The target was an addiction module antidote protein of the HigA family from Alphaproteobacteria, possibly a single domain of it: MVKLDPVHPGEILKEEFLIPLELSARRFAEIVNVPANRITRLINGDVSVTADTAYRLSRALGTTPDFWLNLQNKYDLHIVEDNGDYDDIVPIAAA

The starting binder was a nanobody: QVQLQESGGGLVQAGGSLRLSCAASGNTSGINVMGWYRQAPGKEREFVAGILRSGYPYYADSVKGRFTISRDNAKNTVYLQMNSLKPEDTAVYYCAVMSFSDSSYPSNRFYWGQGTQVTVSS

In silico complex, binder last:
Amino acid sequence: MVKLDPVHPGEILKEEFLIPLELSARRFAEIVNVPANRITRLINGDVSVTADTAYRLSRALGTTPDFWLNLQNKYDLHIVEDNGDYDDIVPIAAA
Amino acid sequence: QVQLQESGGGLVQAGGSLRLSCAASGNTSGINVMGWYRQAPGKEREFVAGILRSGYPYYADSVKGRFTISRDNAKNTVYLQMNSLKPEDTAVYYCAVMSFSDSSYPSNRFYWGQGTQVTVSS
């Protein structure tokens, strides 16, 4: 009954981790050893979570790397379903 | 579910010290960040200090240099050493933890203790 829309992983980082923890993007960038703009671009939804980013987030926040990569996969699939046109691809028939 | 047990509050003279403790119990395997907040009468609850599972501490500007947060991951316990206390530090201090679960959305829960009173007299 409840619908869960995928959101950008950066929004999850910001809203569910950084804001409740009172961690600024600058402070968090220091924790994960990256430039501050890498974190600000991520939380603004301007860049994707890479494997390197997922690893760094997991070490700092006690998640798994897969948590972040799965969020990115769900987001990417939602975007292509909303914007893409794949109806002309025909399934290979099952035997 | 996480349950929090705070201790160490009390009355102290300005310039004195107190040490707060908070032990977490229940489903503690997902706890990633532990910390302290405080609320003075008539004011909003404010952040004091937090500490990541790695042991990385961070502080509000108003307490930096006077307060030290630490944690014992084996005991799921967070401590706040408060030195050079001032009357403006008078508040109810709340322990807080964030627990992570990768199987649900929202993926984290924020749990609060019932608070412990700290009173700093001049």

The site was largely helical. On the target, Phe17, Leu21, Leu23, Ile31 and Phe67 offered hydrophobic surface, while Glu16, Arg27 and the loop from Gly62 to Thr64 offered polar groups. The nanobody engaged it with all three CDR loops and some framework residues. Numbering is sequential along each chain and follows no antibody scheme. All structures and outcomes here were computed, and none was measured.

## Variant 1

The first mutations were M98L, D102P and N108S, all in CDR3. Met98 had rested against target Phe17 and Leu21, Asp102 had grazed target Thr64 and Phe67, and Asn108 had hydrogen-bonded to the backbone of target Glu16. The calculation strongly disfavored the variant. It produced no reliable complex, so contacts could not explain the loss.

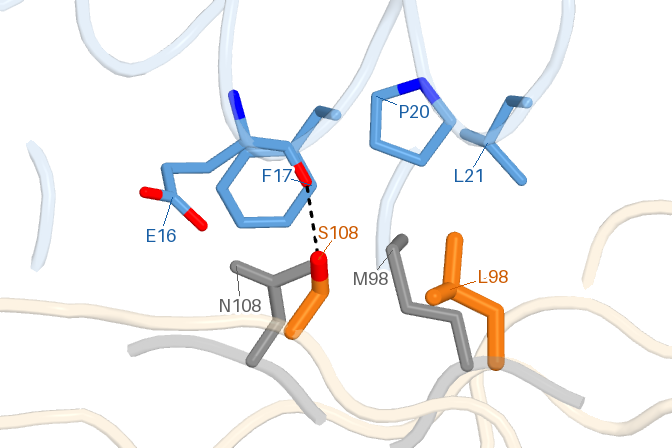
N108S and M98L near target Glu16, Phe17 and Leu21, with old side chains gray, new ones orange and target residues blue. The close-ups each come from a single predicted structure, whose polar contacts are dashed; the text counts only contacts that most of the models share.

## Variant 2

V33A, P106Y and N108S were also made on the starting design. Binder Val33 had contacted target Leu21, Pro106 had brushed target Glu16, and Asn108 had bonded to that glutamate's backbone. This was a better predicted binder and became the running best. Ala33 kept the leucine contact, Tyr106 lay against target Glu16 and Phe67, and Ser108 hardly reached the glutamate. The added aromatic surface may have outweighed the lost bond, though no mutation was isolated.

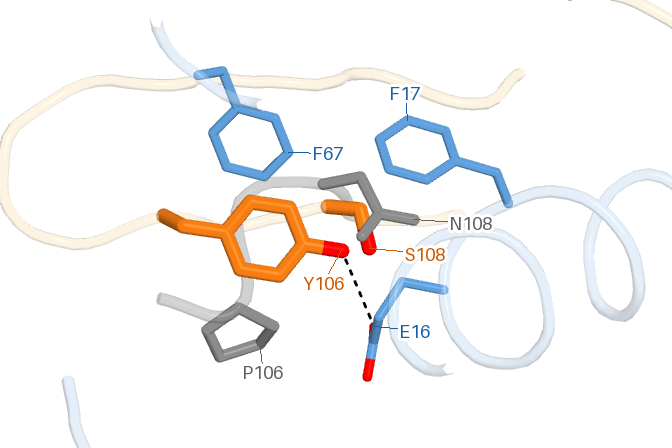
P106Y and N108S near target Glu16 and Phe67, with the old binder laid onto the new pose.

## Variant 3

Next came Y58D, D102E and F110M. In the running best, CDR2 Tyr58 bonded to the backbone of target Leu21 and touched Leu21 and Leu23. Binder Asp102 now hydrogen-bonded to target Thr64, and binder Phe110 met target Pro20. The combination was predicted to diminish binding sharply. No dependable pose emerged, perhaps because two aromatic contacts went at once.

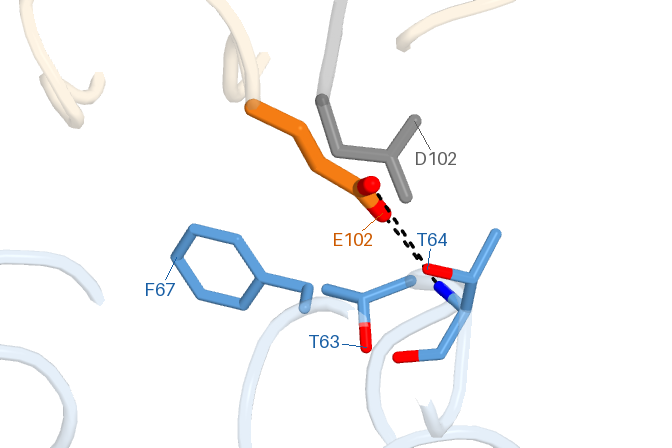
D102E beside target Thr63, Thr64 and Phe67.

## Variant 4

L52W, D102A and Y106L altered the CDR2 leucine on target Ile31, the aspartate bonded to target Thr64, and the tyrosine on target Glu16 and Phe67. The result was a much poorer predicted binder that could not be placed with confidence. Crowding by tryptophan and lost hydrogen bonds were both plausible causes.

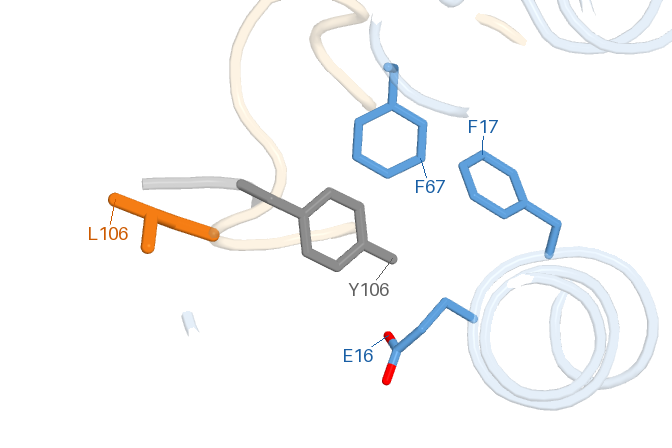
Y106L near target Glu16 and Phe67, overlaid on the earlier pose.

## Variant 5

This variant carried N32R, D102T and Y106V. CDR1 Asn32 had bonded to the backbone of target Leu61, while Asp102 had held target Thr64 and Tyr106 had covered target Glu16 and Phe67. The calculation disfavored it. Arg32 bonded to the backbone of target Gly62 instead, Thr102 made no lasting contact, and Val106 kept only Phe67. A thinner CDR3 interface was a likely contributor.

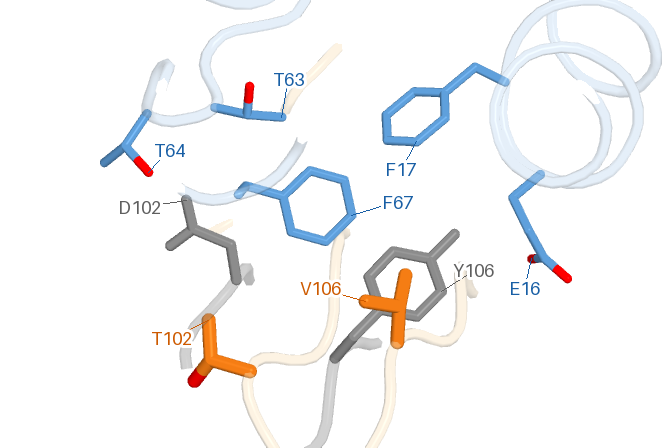
Y106V and D102T near target Glu16, Thr64 and Phe67.

## Variant 6

Y58M, Y106N and S108H replaced the tyrosine on target Leu21 and Leu23, the tyrosine on target Glu16 and Phe67, and a serine just within reach of Glu16. Predicted binding fell steeply. Without a credible pose, the loss of two rings remained only a possible explanation.

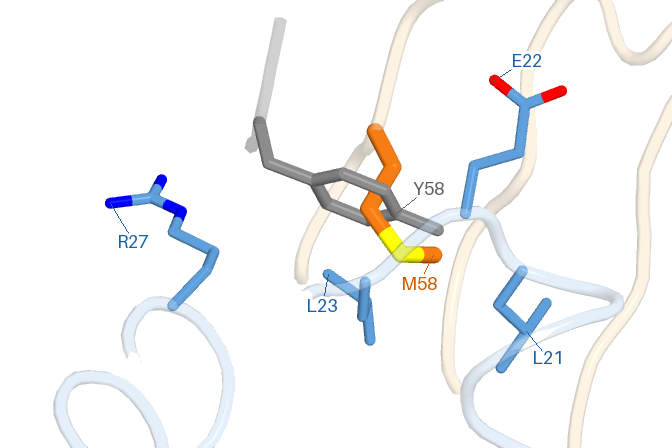
Y58M beside target Leu21 and Leu23.

## Variant 7

L52F alone enlarged the CDR2 leucine that sat against target Ile31. It was heavily disfavored by the calculation, which found no convincing complex. Since phenylalanine is also hydrophobic, the position probably had limited room for a rigid ring, consistent with the tryptophan in variant 4.

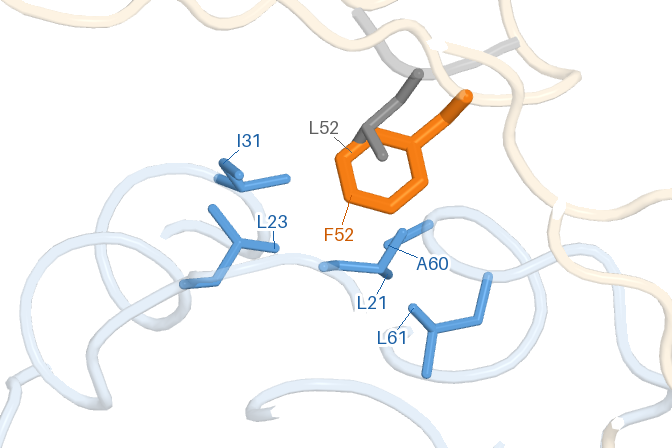
L52F among target Leu23, Ile31, Ala60 and Leu61.

## Variant 8

Y56R changed another CDR2 residue resting on target Ile31. This single mutation made a far poorer predicted binder, with no trustworthy pose. Arginine may have both sacrificed the ring's packing and brought a positive charge too near target Arg27.

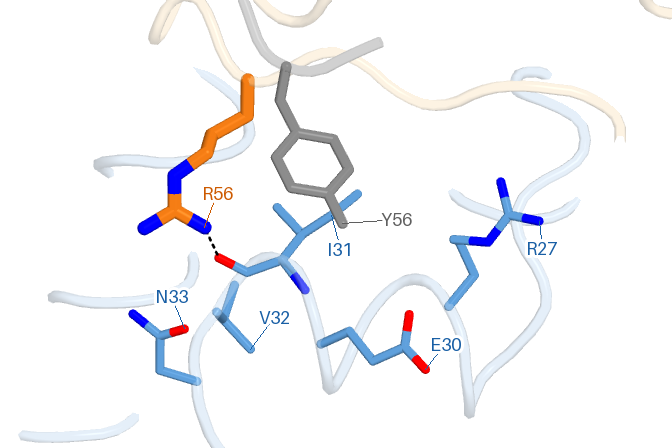
Y56R near target Arg27, Glu30 and Ile31.

## Variant 9

D102L replaced the aspartate that bonded to both the backbone and side chain of target Thr64 and touched target Phe67. The mutation was predicted to diminish binding. Leu102 found no stable partner, and binder Tyr106 lost target Glu16. Leucine's side chain is similar in size but cannot accept hydrogen bonds, suggesting that those bonds mattered.

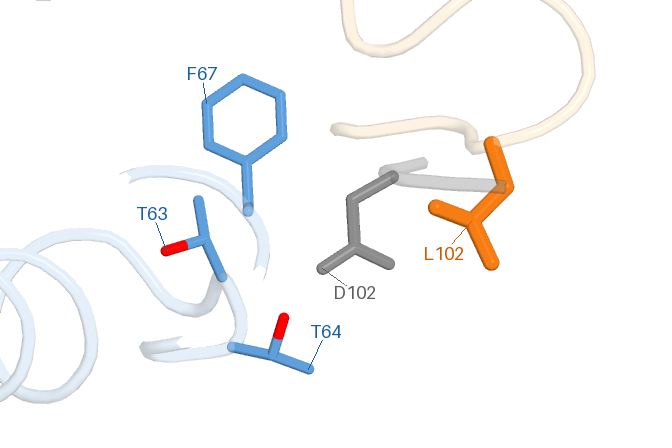
D102L beside target Thr63, Thr64 and Phe67.

## Variant 10

Y58L, F100P and Y106K changed three aromatics. Tyr58 had lain on target Leu21 and Leu23, Phe100 on target Phe17, Thr63 and Phe67, and Tyr106 on target Glu16 and Phe67. The calculation disfavored this variant by a wide margin and left its pose unresolved. Lost packing or a proline-distorted CDR3 could have been responsible.

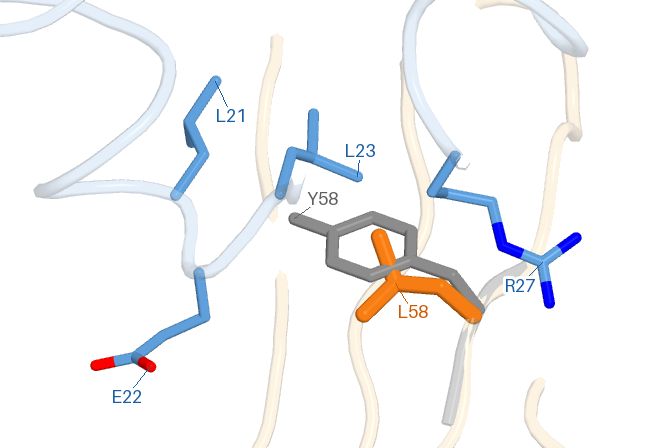
Y58L near target Leu21 and Leu23, overlaid on the earlier pose.

## Variant 11

A33M, M98V and F100T came together. Binder Ala33 and Met98 had shared target Leu21, Met98 also met target Phe17, and binder Phe100 had spanned target Phe17, Thr63 and Phe67. A much poorer predicted binder resulted, without a reliable complex. The shorter, branched residues at 98 and 100 may have left the hydrophobic patch poorly covered.

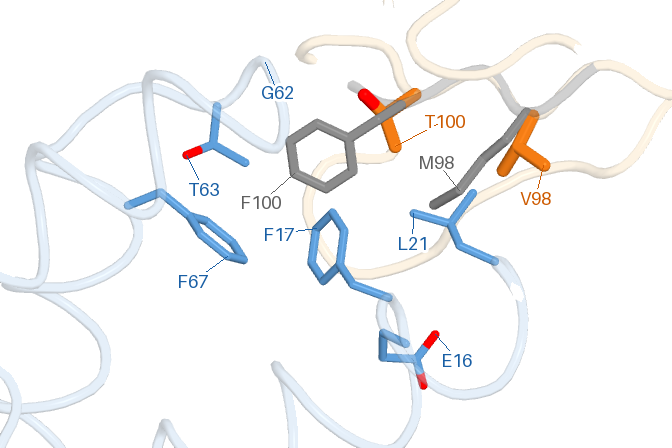
F100T and M98V near target Phe17, Leu21 and Phe67, overlaid on the earlier pose.

## Variant 12

F100N changed only the ring contacting target Phe17, Thr63 and Phe67. It was disfavored by the calculation. Asn100 merely skimmed the first two, and binder Asp102 lost its contact with target Phe67. A small polar amide seemed a weak match for two target phenylalanines.

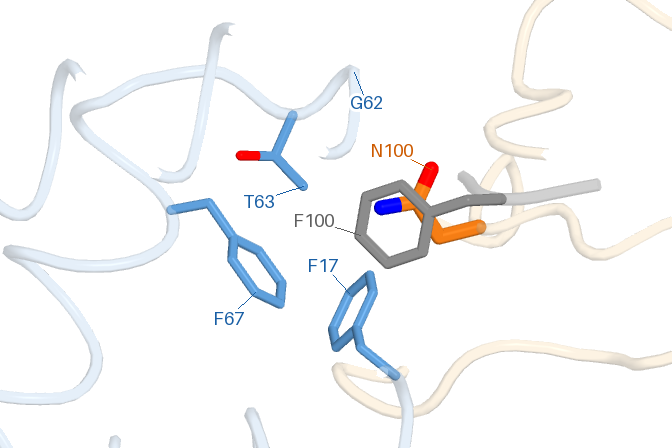
F100N beside target Phe17, Thr63 and Phe67.

## Variant 13

Y56K, Y58I and S108K replaced the tyrosine on target Ile31, the tyrosine on target Leu21 and Leu23, and the serine near target Glu16. Together they were predicted to diminish binding greatly. No pose was secure enough to interpret, although the result echoed the earlier positive charge at position 56.

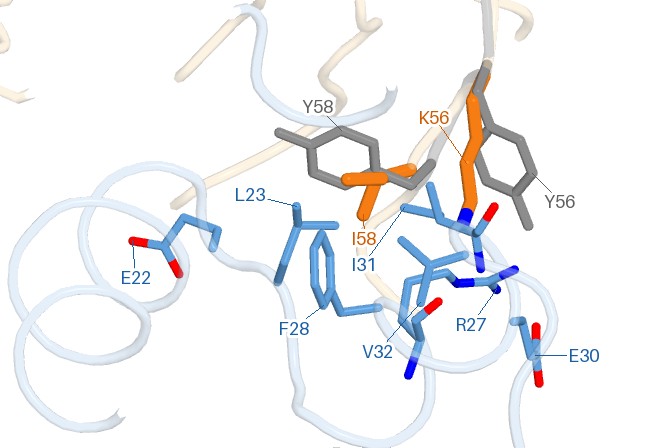
Y58I and Y56K near target Leu23, Arg27 and Ile31, overlaid on the earlier pose.

## Variant 14

D102E lengthened the acidic side chain that bonded to target Thr64 and touched target Phe67. The calculation favored it, and it replaced variant 2 as the running best. Glu102 kept those interactions and added packing against target Thr63. Binder Phe100 traded Thr63 for target Ile12 and Glu16, binder Leu52 gained target Leu23, and binder Tyr106 left Glu16. The extra methylene probably let CDR3 settle differently while the carboxylate stayed anchored. The same mutation had been present in variant 3, a reminder that a combination can conceal a useful change.

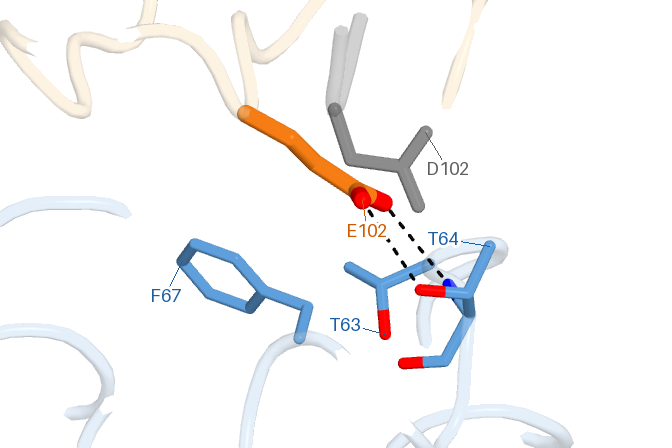
D102E with target Thr63, Thr64 and Phe67.

## Variant 15

M98L, E102P and S107T followed. Met98 had contacted target Phe17 and Leu21, Glu102 had bonded to target Thr64, and Ser107 had grazed target Glu16. This was a poorer predicted binder. Leu98 kept both contacts and added target Pro20, Thr107 stayed peripheral, and Pro102 touched only target Phe67. Losing the carboxylate's hydrogen bonds was the likeliest cost.

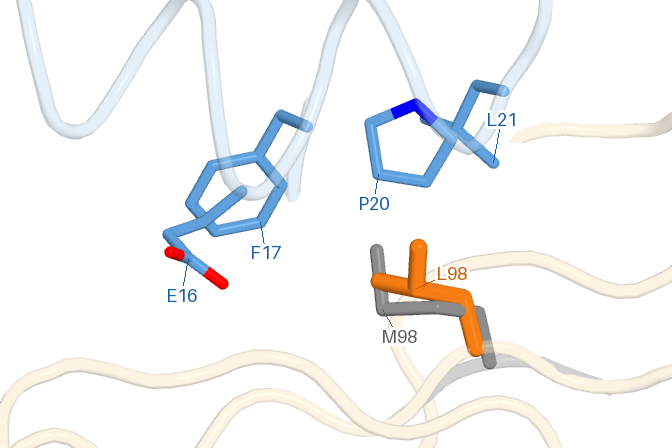
M98L near target Phe17, Pro20 and Leu21.

## Variant 16

The next mutations were R53K, Y58N and S108T. Arg53 had leaned on target Gly62, Tyr58 had bonded to target Leu21, and Ser108 by now formed hydrogen bonds with target Glu16. The calculation strongly disfavored the set. Lys53 and Thr108 scarcely reached their partners, while Asn58 bonded to the backbone of target Glu22 and kept Leu23. Binder Tyr106 also lost a bond to target Lys74, so the damage may have been spread across the interface.

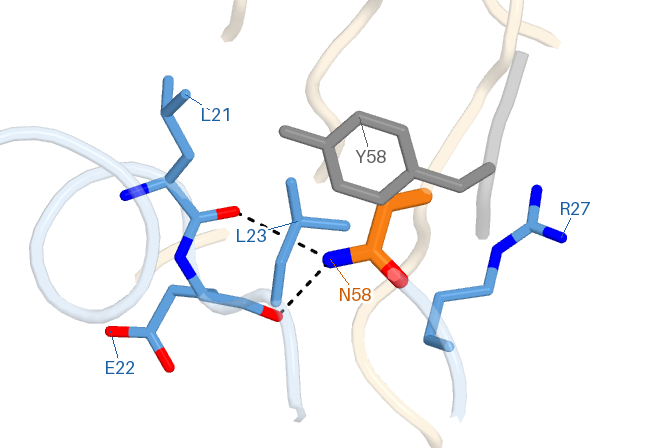
Y58N beside target Leu21, Glu22 and Leu23.

## Variant 17

Y58V changed just the tyrosine that bonded to the backbone of target Leu21 and covered Leu21 and Leu23. It was predicted to diminish binding severely. Val58 retained only Leu23. Hydrophobicity alone was apparently insufficient without tyrosine's reach and hydroxyl, which fitted every other replacement tried here.

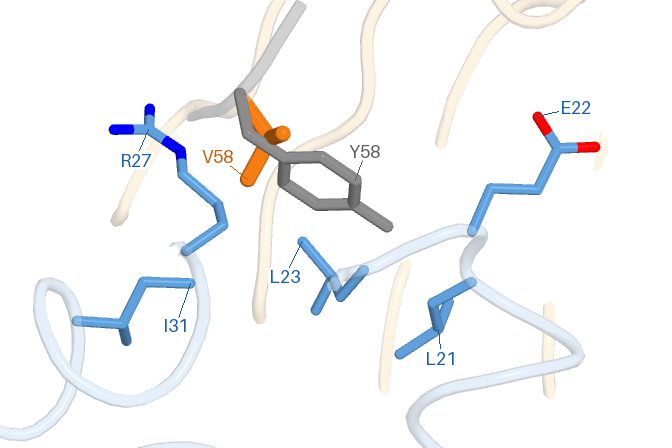
Y58V near target Leu21, Leu23 and Ile31.

## Variant 18

S54R, F100L and Y105F were combined. Ser54 had touched target Ala60, Phe100 had nestled among target Ile12, Glu16, Phe17 and Phe67, and Tyr105 had brushed target Val2. The variant was a far poorer predicted binder. Arg54 lay against target Arg59, Leu100 kept only the two phenylalanines, and Phe105 met target Phe67. Hydrogen bonds to target Thr64 and Lys74 were also lost. Charge repulsion and reduced packing could both have contributed.

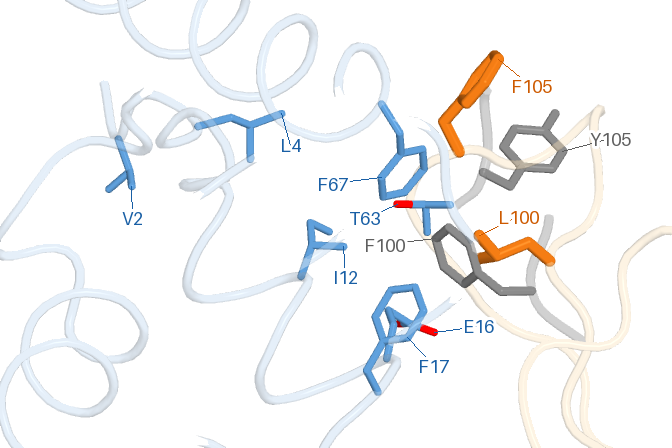
F100L and Y105F near target Val2, Ile12, Phe17 and Phe67.

## Variant 19

S54G, S101D and S107T replaced three serines. Ser54 had touched target Ala60, Ser101 had no consistent partner, and Ser107 had skimmed target Glu16. These mutations were predicted to boost binding, giving a new running best. Gly54 formed a backbone-to-backbone hydrogen bond with Ala60, while positions 101 and 107 gained no contacts. Binder Leu52 and Tyr56 now also reached target Ala60, and Leu52 met target Leu61. Glycine may have let CDR2 approach more closely, though it was never tested alone.

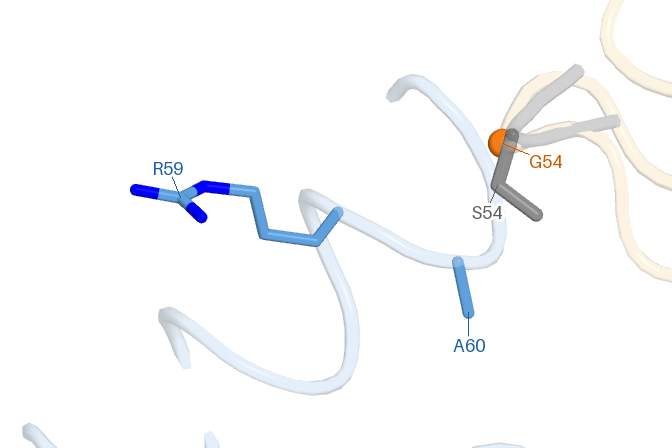
S54G beside target Arg59 and Ala60.

## The resulting design

Variant 19 was the overall best and a far better predicted binder than the start, carrying V33A, S54G, S101D, D102E, P106Y, S107T and N108S: QVQLQESGGGLVQAGGSLRLSCAASGNTSGINAMGWYRQAPGKEREFVAGILRGGYPYYADSVKGRFTISRDNAKNTVYLQMNSLKPEDTAVYYCAVMSFDESSYYTSRFYWGQGTQVTVSS

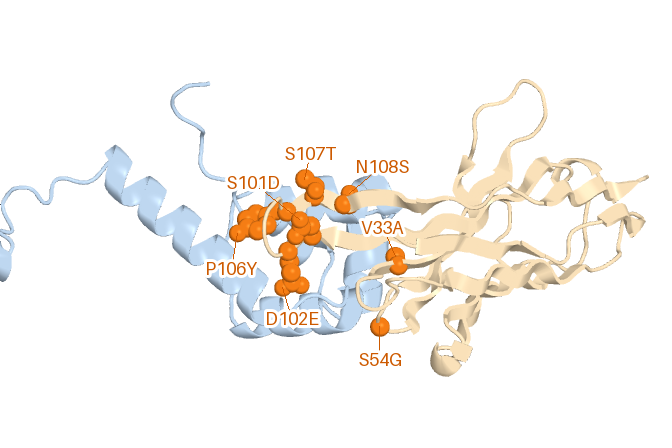
The final complex, with the target pale blue, the binder pale orange and side chains that differ from the start as orange spheres.

In CDR2, the predictions favored Tyr58 for reaching target Leu21 and Leu23 while bonding to the backbone, along with Leu52 and Tyr56 against target Ile31 and Ala60. In CDR3, they favored aromatic Phe100 on target Phe17 and Phe67, and a carboxylate at 102, preferably glutamate, facing target Thr64. Support came only from combinations for binder Gly54 beside target Ala60, Met98 on target Phe17 and Leu21, Tyr106 on target Phe67, Leu71 and Lys74, and Ser108 bonded to target Glu16.

The predictions argued against a ring at binder position 52, a positive charge at 56 and possibly 54, any tested substitute for Tyr58, a smaller residue at 100, and loss of the acid at 102. They favored closely fitted hydrophobic side chains flanked by hydrogen bonds to the target's exposed backbone.